Nanobody variants against a HicB family protein

This site on a HicB family protein from Bacillota asks a binder to handle two kinds of chemistry at once. Much of it is lined with carboxylates and other polar groups, which are costly to pull out of water unless they get new partners. Beside them runs a helix displaying tyrosines and aliphatic carbon, and a nanobody has to cover both surfaces with one set of loops.

Target sequence: MISSLMEYNGYHAKVEFDQEDQIFIGLVLGINDSLNFHGESVKELTQSMHDCIDNYFDYCKKIGKEPERDFHKA

Starting nanobody: EVQLVESGGGLVKPGGSLRLSCAASGFDFRRYVMAWFRQAPGKEREFVSAIYYRRNTHYVDSVKGRFTISRDNAKNSLYLQMNSLRAEDTAVYYCAAGAFFSEDSDAYDYWGQGTLVTVSS

The predicted pose of the binder on its target:
Amino acid sequence: MISSLMEYNGYHAKVEFDQEDQIFIGLVLGINDSLNFHGESVKELTQSMHDCIDNYFDYCKKIGKEPERDFHKA
Amino acid sequence: EVQLVESGGGLVKPGGSLRLSCAASGFDFRRYVMAWFRQAPGKEREFVSAIYYRRNTHYVDSVKGRFTISRDNAKNSLYLQMNSLRAEDTAVYYCAAGAFFSEDSDAYDYWGQGTLVTVSS
């Protein structure tokens, strides 16, 4: 949903439209780490979310960190 | 295949300016966070600046107000305008690309080979 949450791999993100740059911006919710992504279309934004979260897992594994989970979900 | 190629490095006097460029290919440039890192002799690689799409920028405190990151998504190019250069800015500067913003170099997937900036009298 444009004004609601996107979901991937147990994470949720809110989506906002940036009027100045004419792009969608997503912010992963419920974690302290700052994970943002963007795209010019819903399809592109969806791919960007998947890449962002997948790379976050890879990064956490590389540095020995447990990935933060969505604190708002059971 | 992904390539990032830096250029624009050189020798400059303190107070001078340089403009670094990074030409990117082999990935969907507009969807990636682009960043500059630098590594001075005998030191660890450190974060300099990053940019999301066109104007969402981040800088290490020591370069704020002197360096400006920018990108041209149509040309798949990243830039760093460096003004008021100081001796402590001497380093190899690296272009990097990642799927999310981080000041930790381990978060970035793709790297260039670097361009040397020397600030000396």

All structures and binding changes here are computed, not measured. Numbering is sequential along each chain and follows no antibody scheme. Each trial makes one replacement in the running best, initially the starting nanobody, and is compared with it.

The first trial changes alanine 99 to arginine in CDR3, where the alanine rests against the target's Asp51 and Asn55. Predicted binding is essentially unchanged, so alanine stays. The arginine touches Asn55 but forms no salt bridge with Asp51, and the contacts gained and lost elsewhere may simply cancel out.

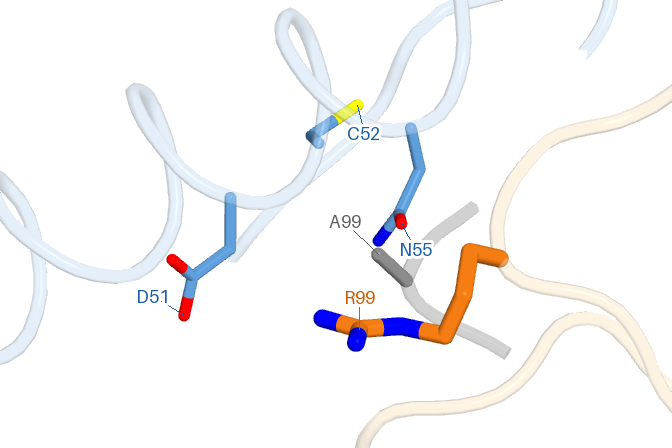
Alanine 99 to arginine, with the old side chain gray, the new one orange, and target residues Asp51, Cys52 and Asn55 blue. Throughout, dashed lines are the polar contacts of just the one model drawn; a bond that most other predictions lack is treated as absent in the text.

Next is tyrosine 53 to glutamate in CDR2. The tyrosine lies against the target's Asp21, Ile23, His38 and Glu40, and hydrogen bonds to Glu40. Computed binding goes down. The variant cannot be placed reliably, but a likely cause is the exchange of a broad ring for a negative charge between acidic residues.

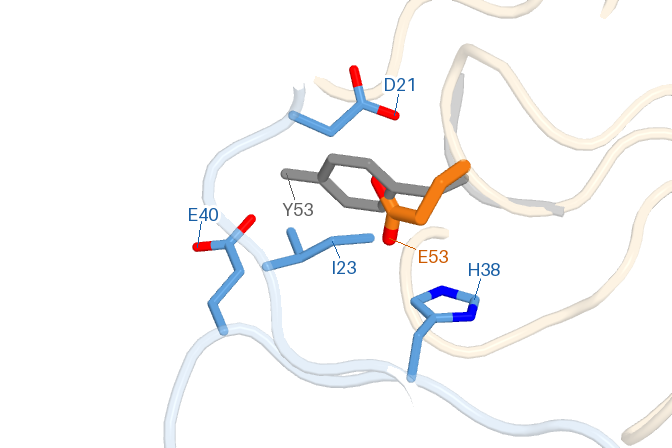
Tyrosine 53 to glutamate, laid onto the earlier pose beside target Asp21, Ile23, His38 and Glu40.

In CDR1, arginine 31 to aspartate replaces a side chain that touches the target's Gln47, hydrogen bonds to Ser48 and forms a salt bridge with Asp51. This variant scores below the running best. Its pose is uncertain, though reversing the charge beside an acidic helix plausibly turns attraction into repulsion.

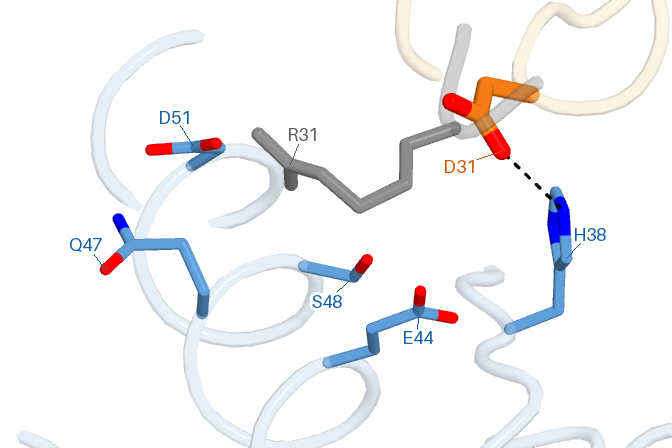
Arginine 31 to aspartate, with target His38, Glu44, Gln47, Ser48 and Asp51.

Tyrosine 53 to asparagine puts a neutral amide in place of the ring that covers the target's Asp21, Ile23, His38 and Glu40. Predicted binding is reduced, and no dependable pose emerges. Since a neutral residue also loses ground, the tyrosine's size and reach probably matter apart from any question of charge.

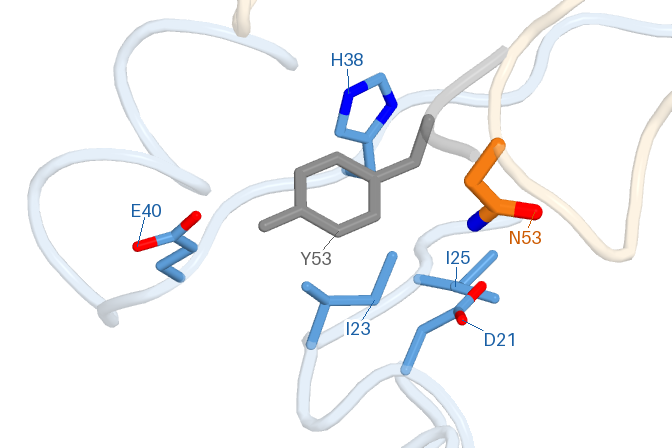
Tyrosine 53 to asparagine, overlaid on the earlier pose near target Asp21, Ile23, His38 and Glu40.

Alanine 107 to methionine alters a CDR3 residue whose methyl group sits against the target's Tyr59. Computed binding drops. With no trustworthy structure, the reason is only a guess: the loop may lie too close to the helix to accommodate a longer side chain.

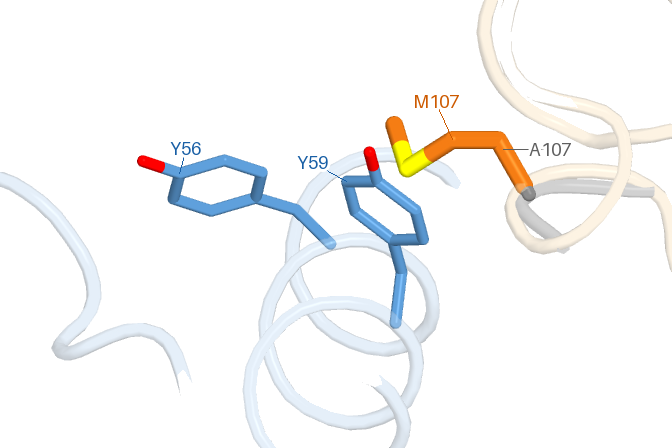
Alanine 107 to methionine, placed on the earlier pose with target Tyr56 and Tyr59.

Back in CDR2, tyrosine 52 to threonine replaces a ring that leans on Asn36 in a target strand. The variant scores far below the running best. Its contacts cannot be assigned with confidence, but a short, branched side chain may be unable to reach the strand.

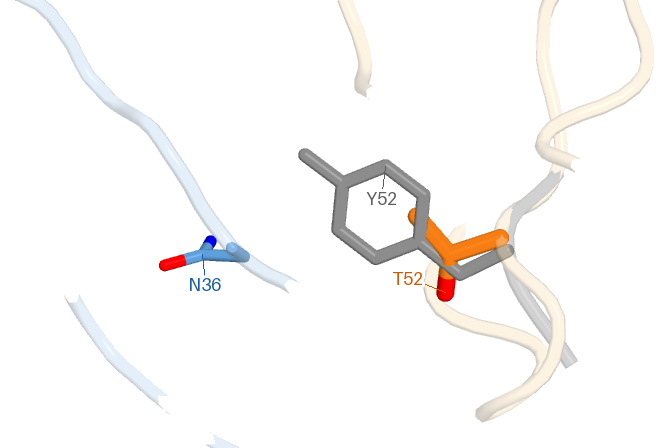
Tyrosine 52 to threonine, superimposed on the earlier pose next to target Asn36.

Tyrosine 52 to arginine changes the same contact with the target's Asn36. Computed binding goes up, and this variant becomes the running best. Arg52 hydrogen bonds to both the backbone and side chain of Asn36 and to the target's His38, and lies against both residues. A long, flexible polar side chain seems to suit this strand better than the ring does.

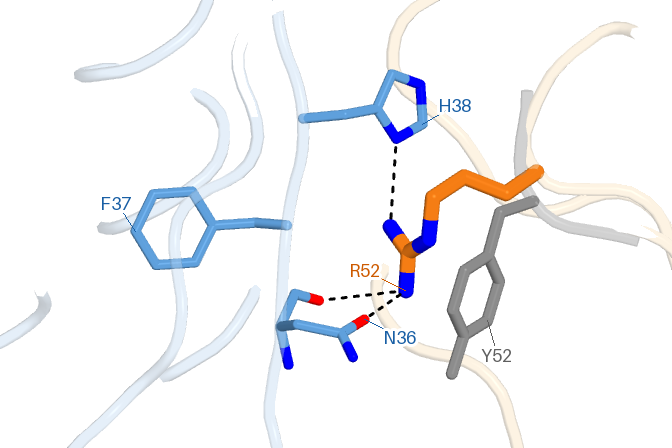
Tyrosine 52 to arginine, with target Asn36, Phe37 and His38.

With Arg52 carried forward, alanine 107 to tyrosine revisits the methyl group on the target's Tyr59. Predicted binding is reduced. The new ring still touches Tyr59, but the binder's Phe100 loses its own contact there, and Arg52 loses its bond to the target's Asn36 backbone. The added bulk appears to disturb the surrounding fit.

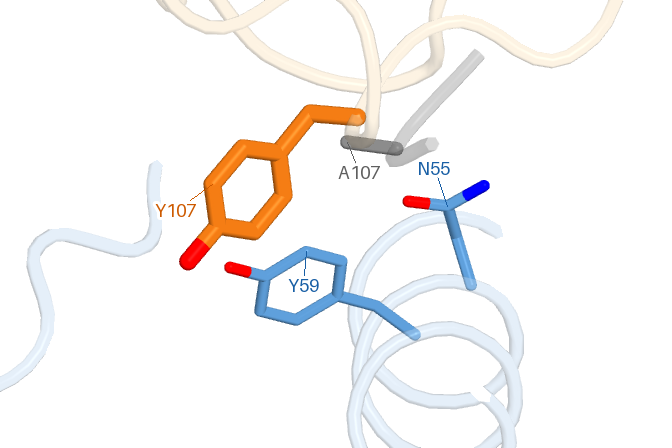
Alanine 107 to tyrosine, beside target Asn55 and Tyr59.

Phenylalanine 100 to isoleucine changes a CDR3 ring nestled among the target's Leu35, Cys52, Asn55, Tyr56 and Tyr59. The result scores below the running best. Isoleucine keeps only Tyr59, and the hydrogen bonds of the binder's Arg52 rearrange as well. Being hydrophobic is apparently not enough, as this pocket seems to need the length and flat face of the ring.

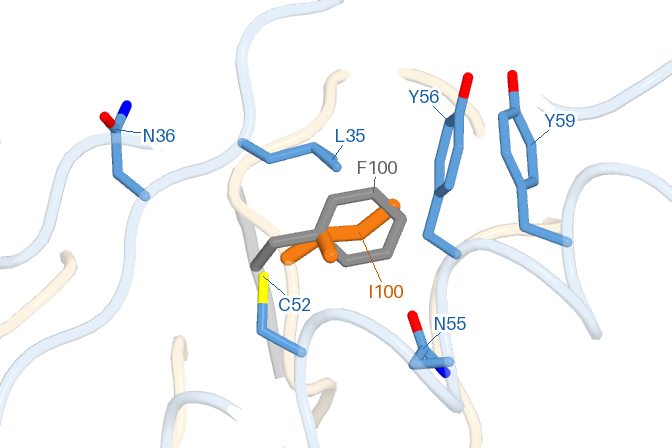
Phenylalanine 100 to isoleucine, among target Leu35, Cys52, Asn55, Tyr56 and Tyr59.

Arginine 31 to asparagine comes next. In the running best, the arginine lies along the target's Glu44 and Gln47 while bonding to Ser48 and Asp51. Computed binding goes down. Asparagine only grazes the target's His38, Gly39, Glu44 and Ser48, which suggests that a short neutral amide cannot stand in for the arginine's reach and salt bridge.

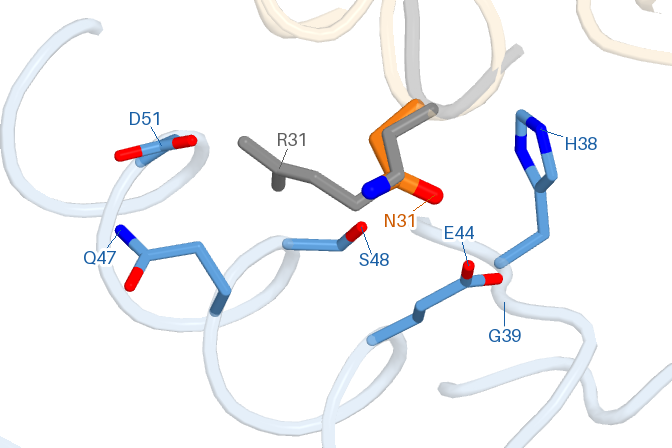
Arginine 31 to asparagine, with target His38, Gly39, Glu44, Gln47, Ser48 and Asp51.

Aspartate 106 to tyrosine replaces a CDR3 residue that rests on the target's Tyr59, Lys62 and Ile63, with its backbone hydrogen bonded to Lys62. Predicted binding is improved, and Tyr106 joins Arg52 in the running best. The tyrosine keeps the backbone bond and sits against Tyr59 and Ile63. That largely nonpolar patch probably suits a ring better than a carboxylate, even with a lysine nearby.

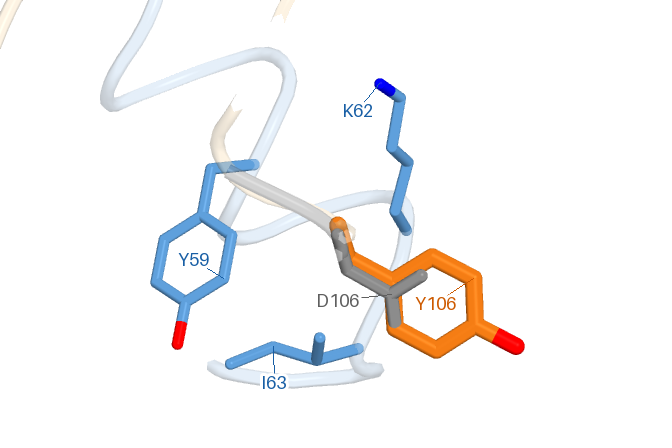
Aspartate 106 to tyrosine, with target Tyr59, Lys62 and Ile63.

In the same loop, aspartate 104 to methionine replaces a residue that touches the target's Tyr59 and hydrogen bonds to it. Computed binding falls. Methionine makes only glancing contact with Tyr59, and the likely cost is the hydrogen bond, for which its sulfur is a poor substitute acceptor.

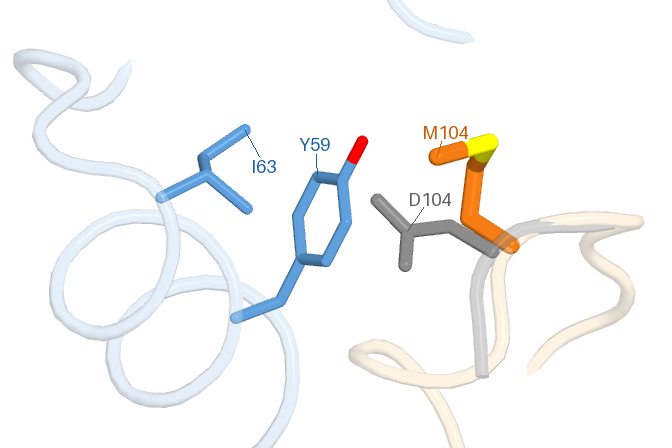
Aspartate 104 to methionine, near target Tyr59 and Ile63.

Toward the end of CDR3, aspartate 109 to isoleucine replaces a hydrogen bond partner of the target's Asn55. This variant scores above the running best, so Ile109 is kept. It lies against Asn55 without the hydrogen bond. The aspartate's bond may not repay the cost of taking a charge partly out of water, a cost that isoleucine avoids.

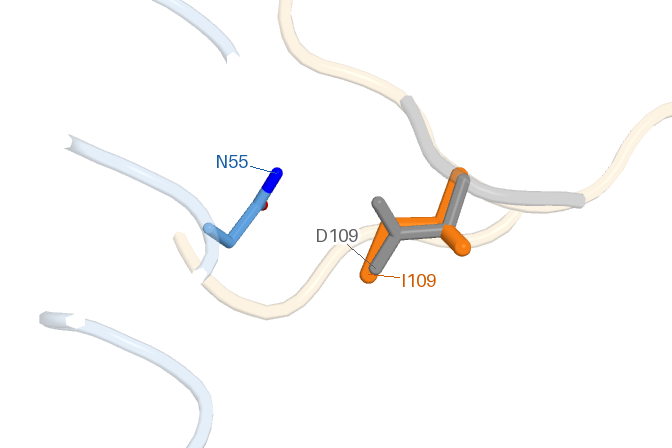
Aspartate 109 to isoleucine, beside target Asn55.

Asparagine 56 to aspartate changes a CDR2 residue that just brushes the target's Asp18 and Asp21. Predicted binding stays about level, and asparagine is retained. The aspartate has no lasting contact with the target, while contacts shift around the binder's Arg30 and Tyr53. This position is probably peripheral enough to leave an added charge in water.

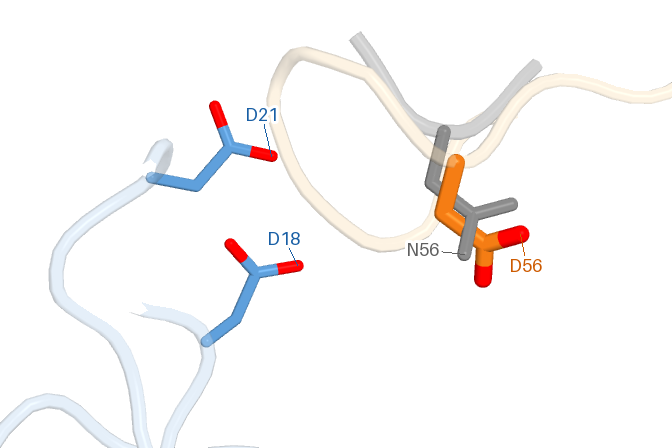
Asparagine 56 to aspartate, with target Asp18 and Asp21.

Arginine 31 to serine returns to the side chain spanning the target's Glu44, Gln47, Ser48 and Asp51. Computed binding goes down. Serine hydrogen bonds to Glu44 but gives up the other contacts. Together with aspartate and asparagine, it points to a need for length, positive charge or both, which these variants do not separate.

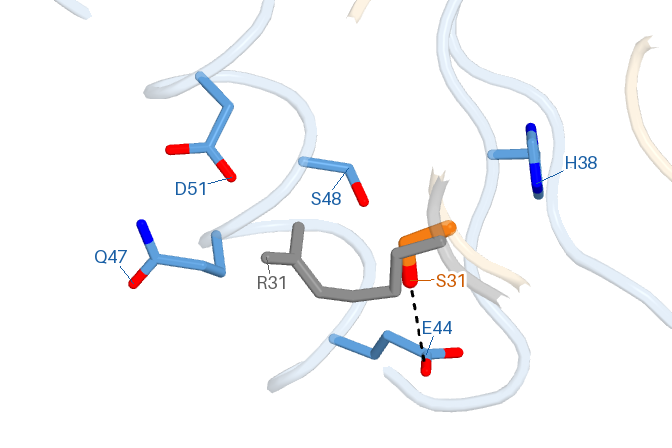
Arginine 31 to serine, with target His38, Glu44, Gln47, Ser48 and Asp51.

Aspartate 104 to tryptophan puts a large aromatic group where the carboxylate hydrogen bonds to the target's Tyr59. The variant scores below the running best. For all its surface, tryptophan hardly meets Tyr59. As with methionine, nonpolar bulk seems unable to make up for a well-placed polar contact.

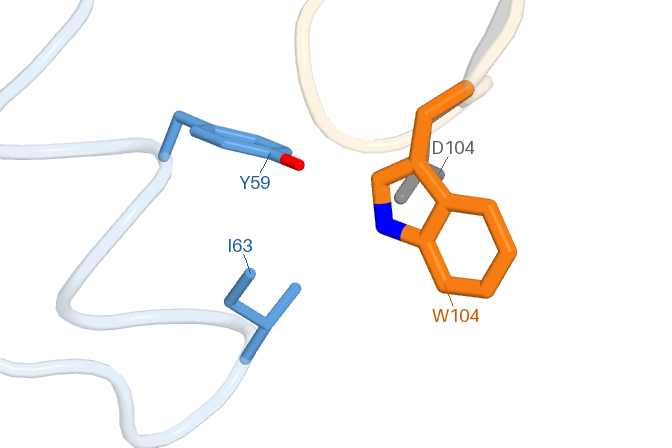
Aspartate 104 to tryptophan, near target Tyr59 and Ile63.

Phenylalanine 101 to threonine changes a CDR3 ring that only skims the target's Ser34 and Asn36. Computed binding is much the same, so phenylalanine remains. Threonine skims the same residues, suggesting that this side chain contributes little to the interface, unlike its neighbor Phe100.

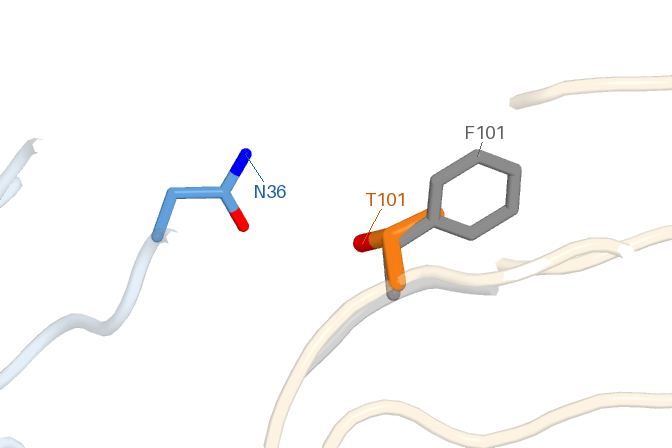
Phenylalanine 101 to threonine, beside target Asn36.

Alanine 107 to asparagine brings a polar group to the spot where the methyl meets the target's Tyr59. Predicted binding is sharply reduced. Asparagine keeps that contact and even adds side chain and backbone hydrogen bonds to the target's Asn55, but the binder's Phe100 comes off Tyr59. Crowding would fit every replacement tried here, although the contacts do not explain why this loss is so large.

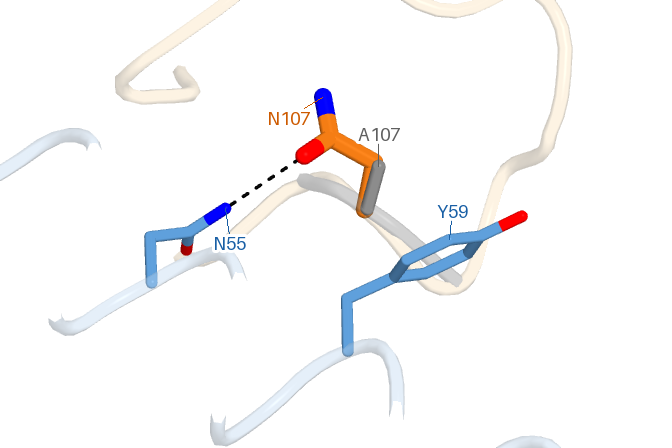
Alanine 107 to asparagine, with target Asn55 and Tyr59.

Arginine 52 to glutamate reverses the charge of a residue that now lies along the target's Asn36, Phe37 and His38 and hydrogen bonds to Asn36 and His38. Predicted binding is about unchanged, and arginine stays. Glu52 makes just a hydrogen bond from its backbone to His38, so the contacts do not readily explain the tie. Positive charge seems unnecessary here, and what arginine and glutamate share is a fairly long, flexible polar side chain.

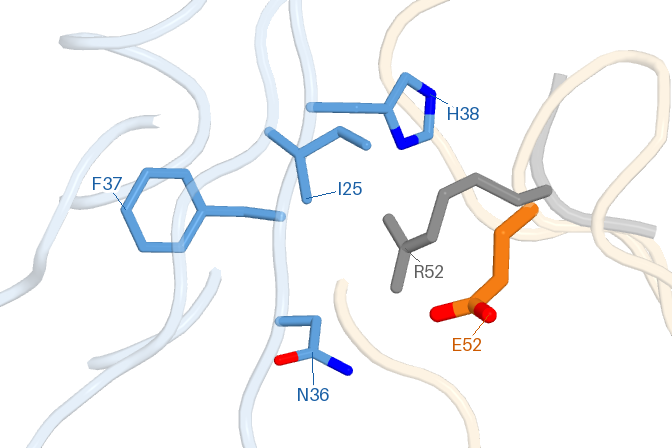
Arginine 52 to glutamate, with target Ile25, Asn36, Phe37 and His38.

The best design overall carries tyrosine 52 to arginine, aspartate 106 to tyrosine and aspartate 109 to isoleucine. Its computed binding is far above that of the starting nanobody, and its interface is predicted with confidence.

Final sequence: EVQLVESGGGLVKPGGSLRLSCAASGFDFRRYVMAWFRQAPGKEREFVSAIRYRRNTHYVDSVKGRFTISRDNAKNSLYLQMNSLRAEDTAVYYCAAGAFFSEDSYAYIYWGQGTLVTVSS

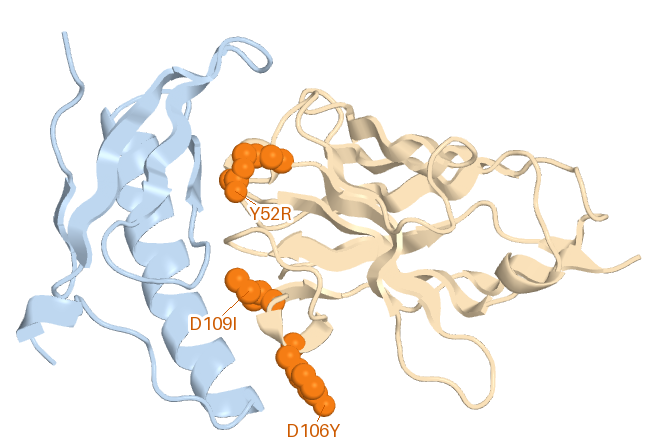
The whole final complex, with the target pale blue, the binder pale orange, and side chains that differ from the start as orange spheres.

On the acidic and polar side of this site, the predictions favor a binder with arginine at 31 to reach the target's Ser48 and Asp51, tyrosine at 53 to cover Ile23 and His38 and bond to Glu40, and a long polar residue of either charge at 52, beside the strand carrying Asn36. The binder's Arg30 also forms modelled salt bridges with the target's Glu40 and Glu44, though no trial tests it.

Around the target's Asn55 and Tyr59, the predictions favor a CDR3 with phenylalanine at 100, a hydrogen bonding aspartate at 104, tyrosine at 106, a small alanine at 107 and a nonpolar isoleucine at 109. Binder positions 56, 99 and 101 each tolerate the one alternative tried. The changes to avoid are short side chains at 31 or 52, loss of the ring at 53 or 100, large hydrophobic residues at 104, and added bulk at 107.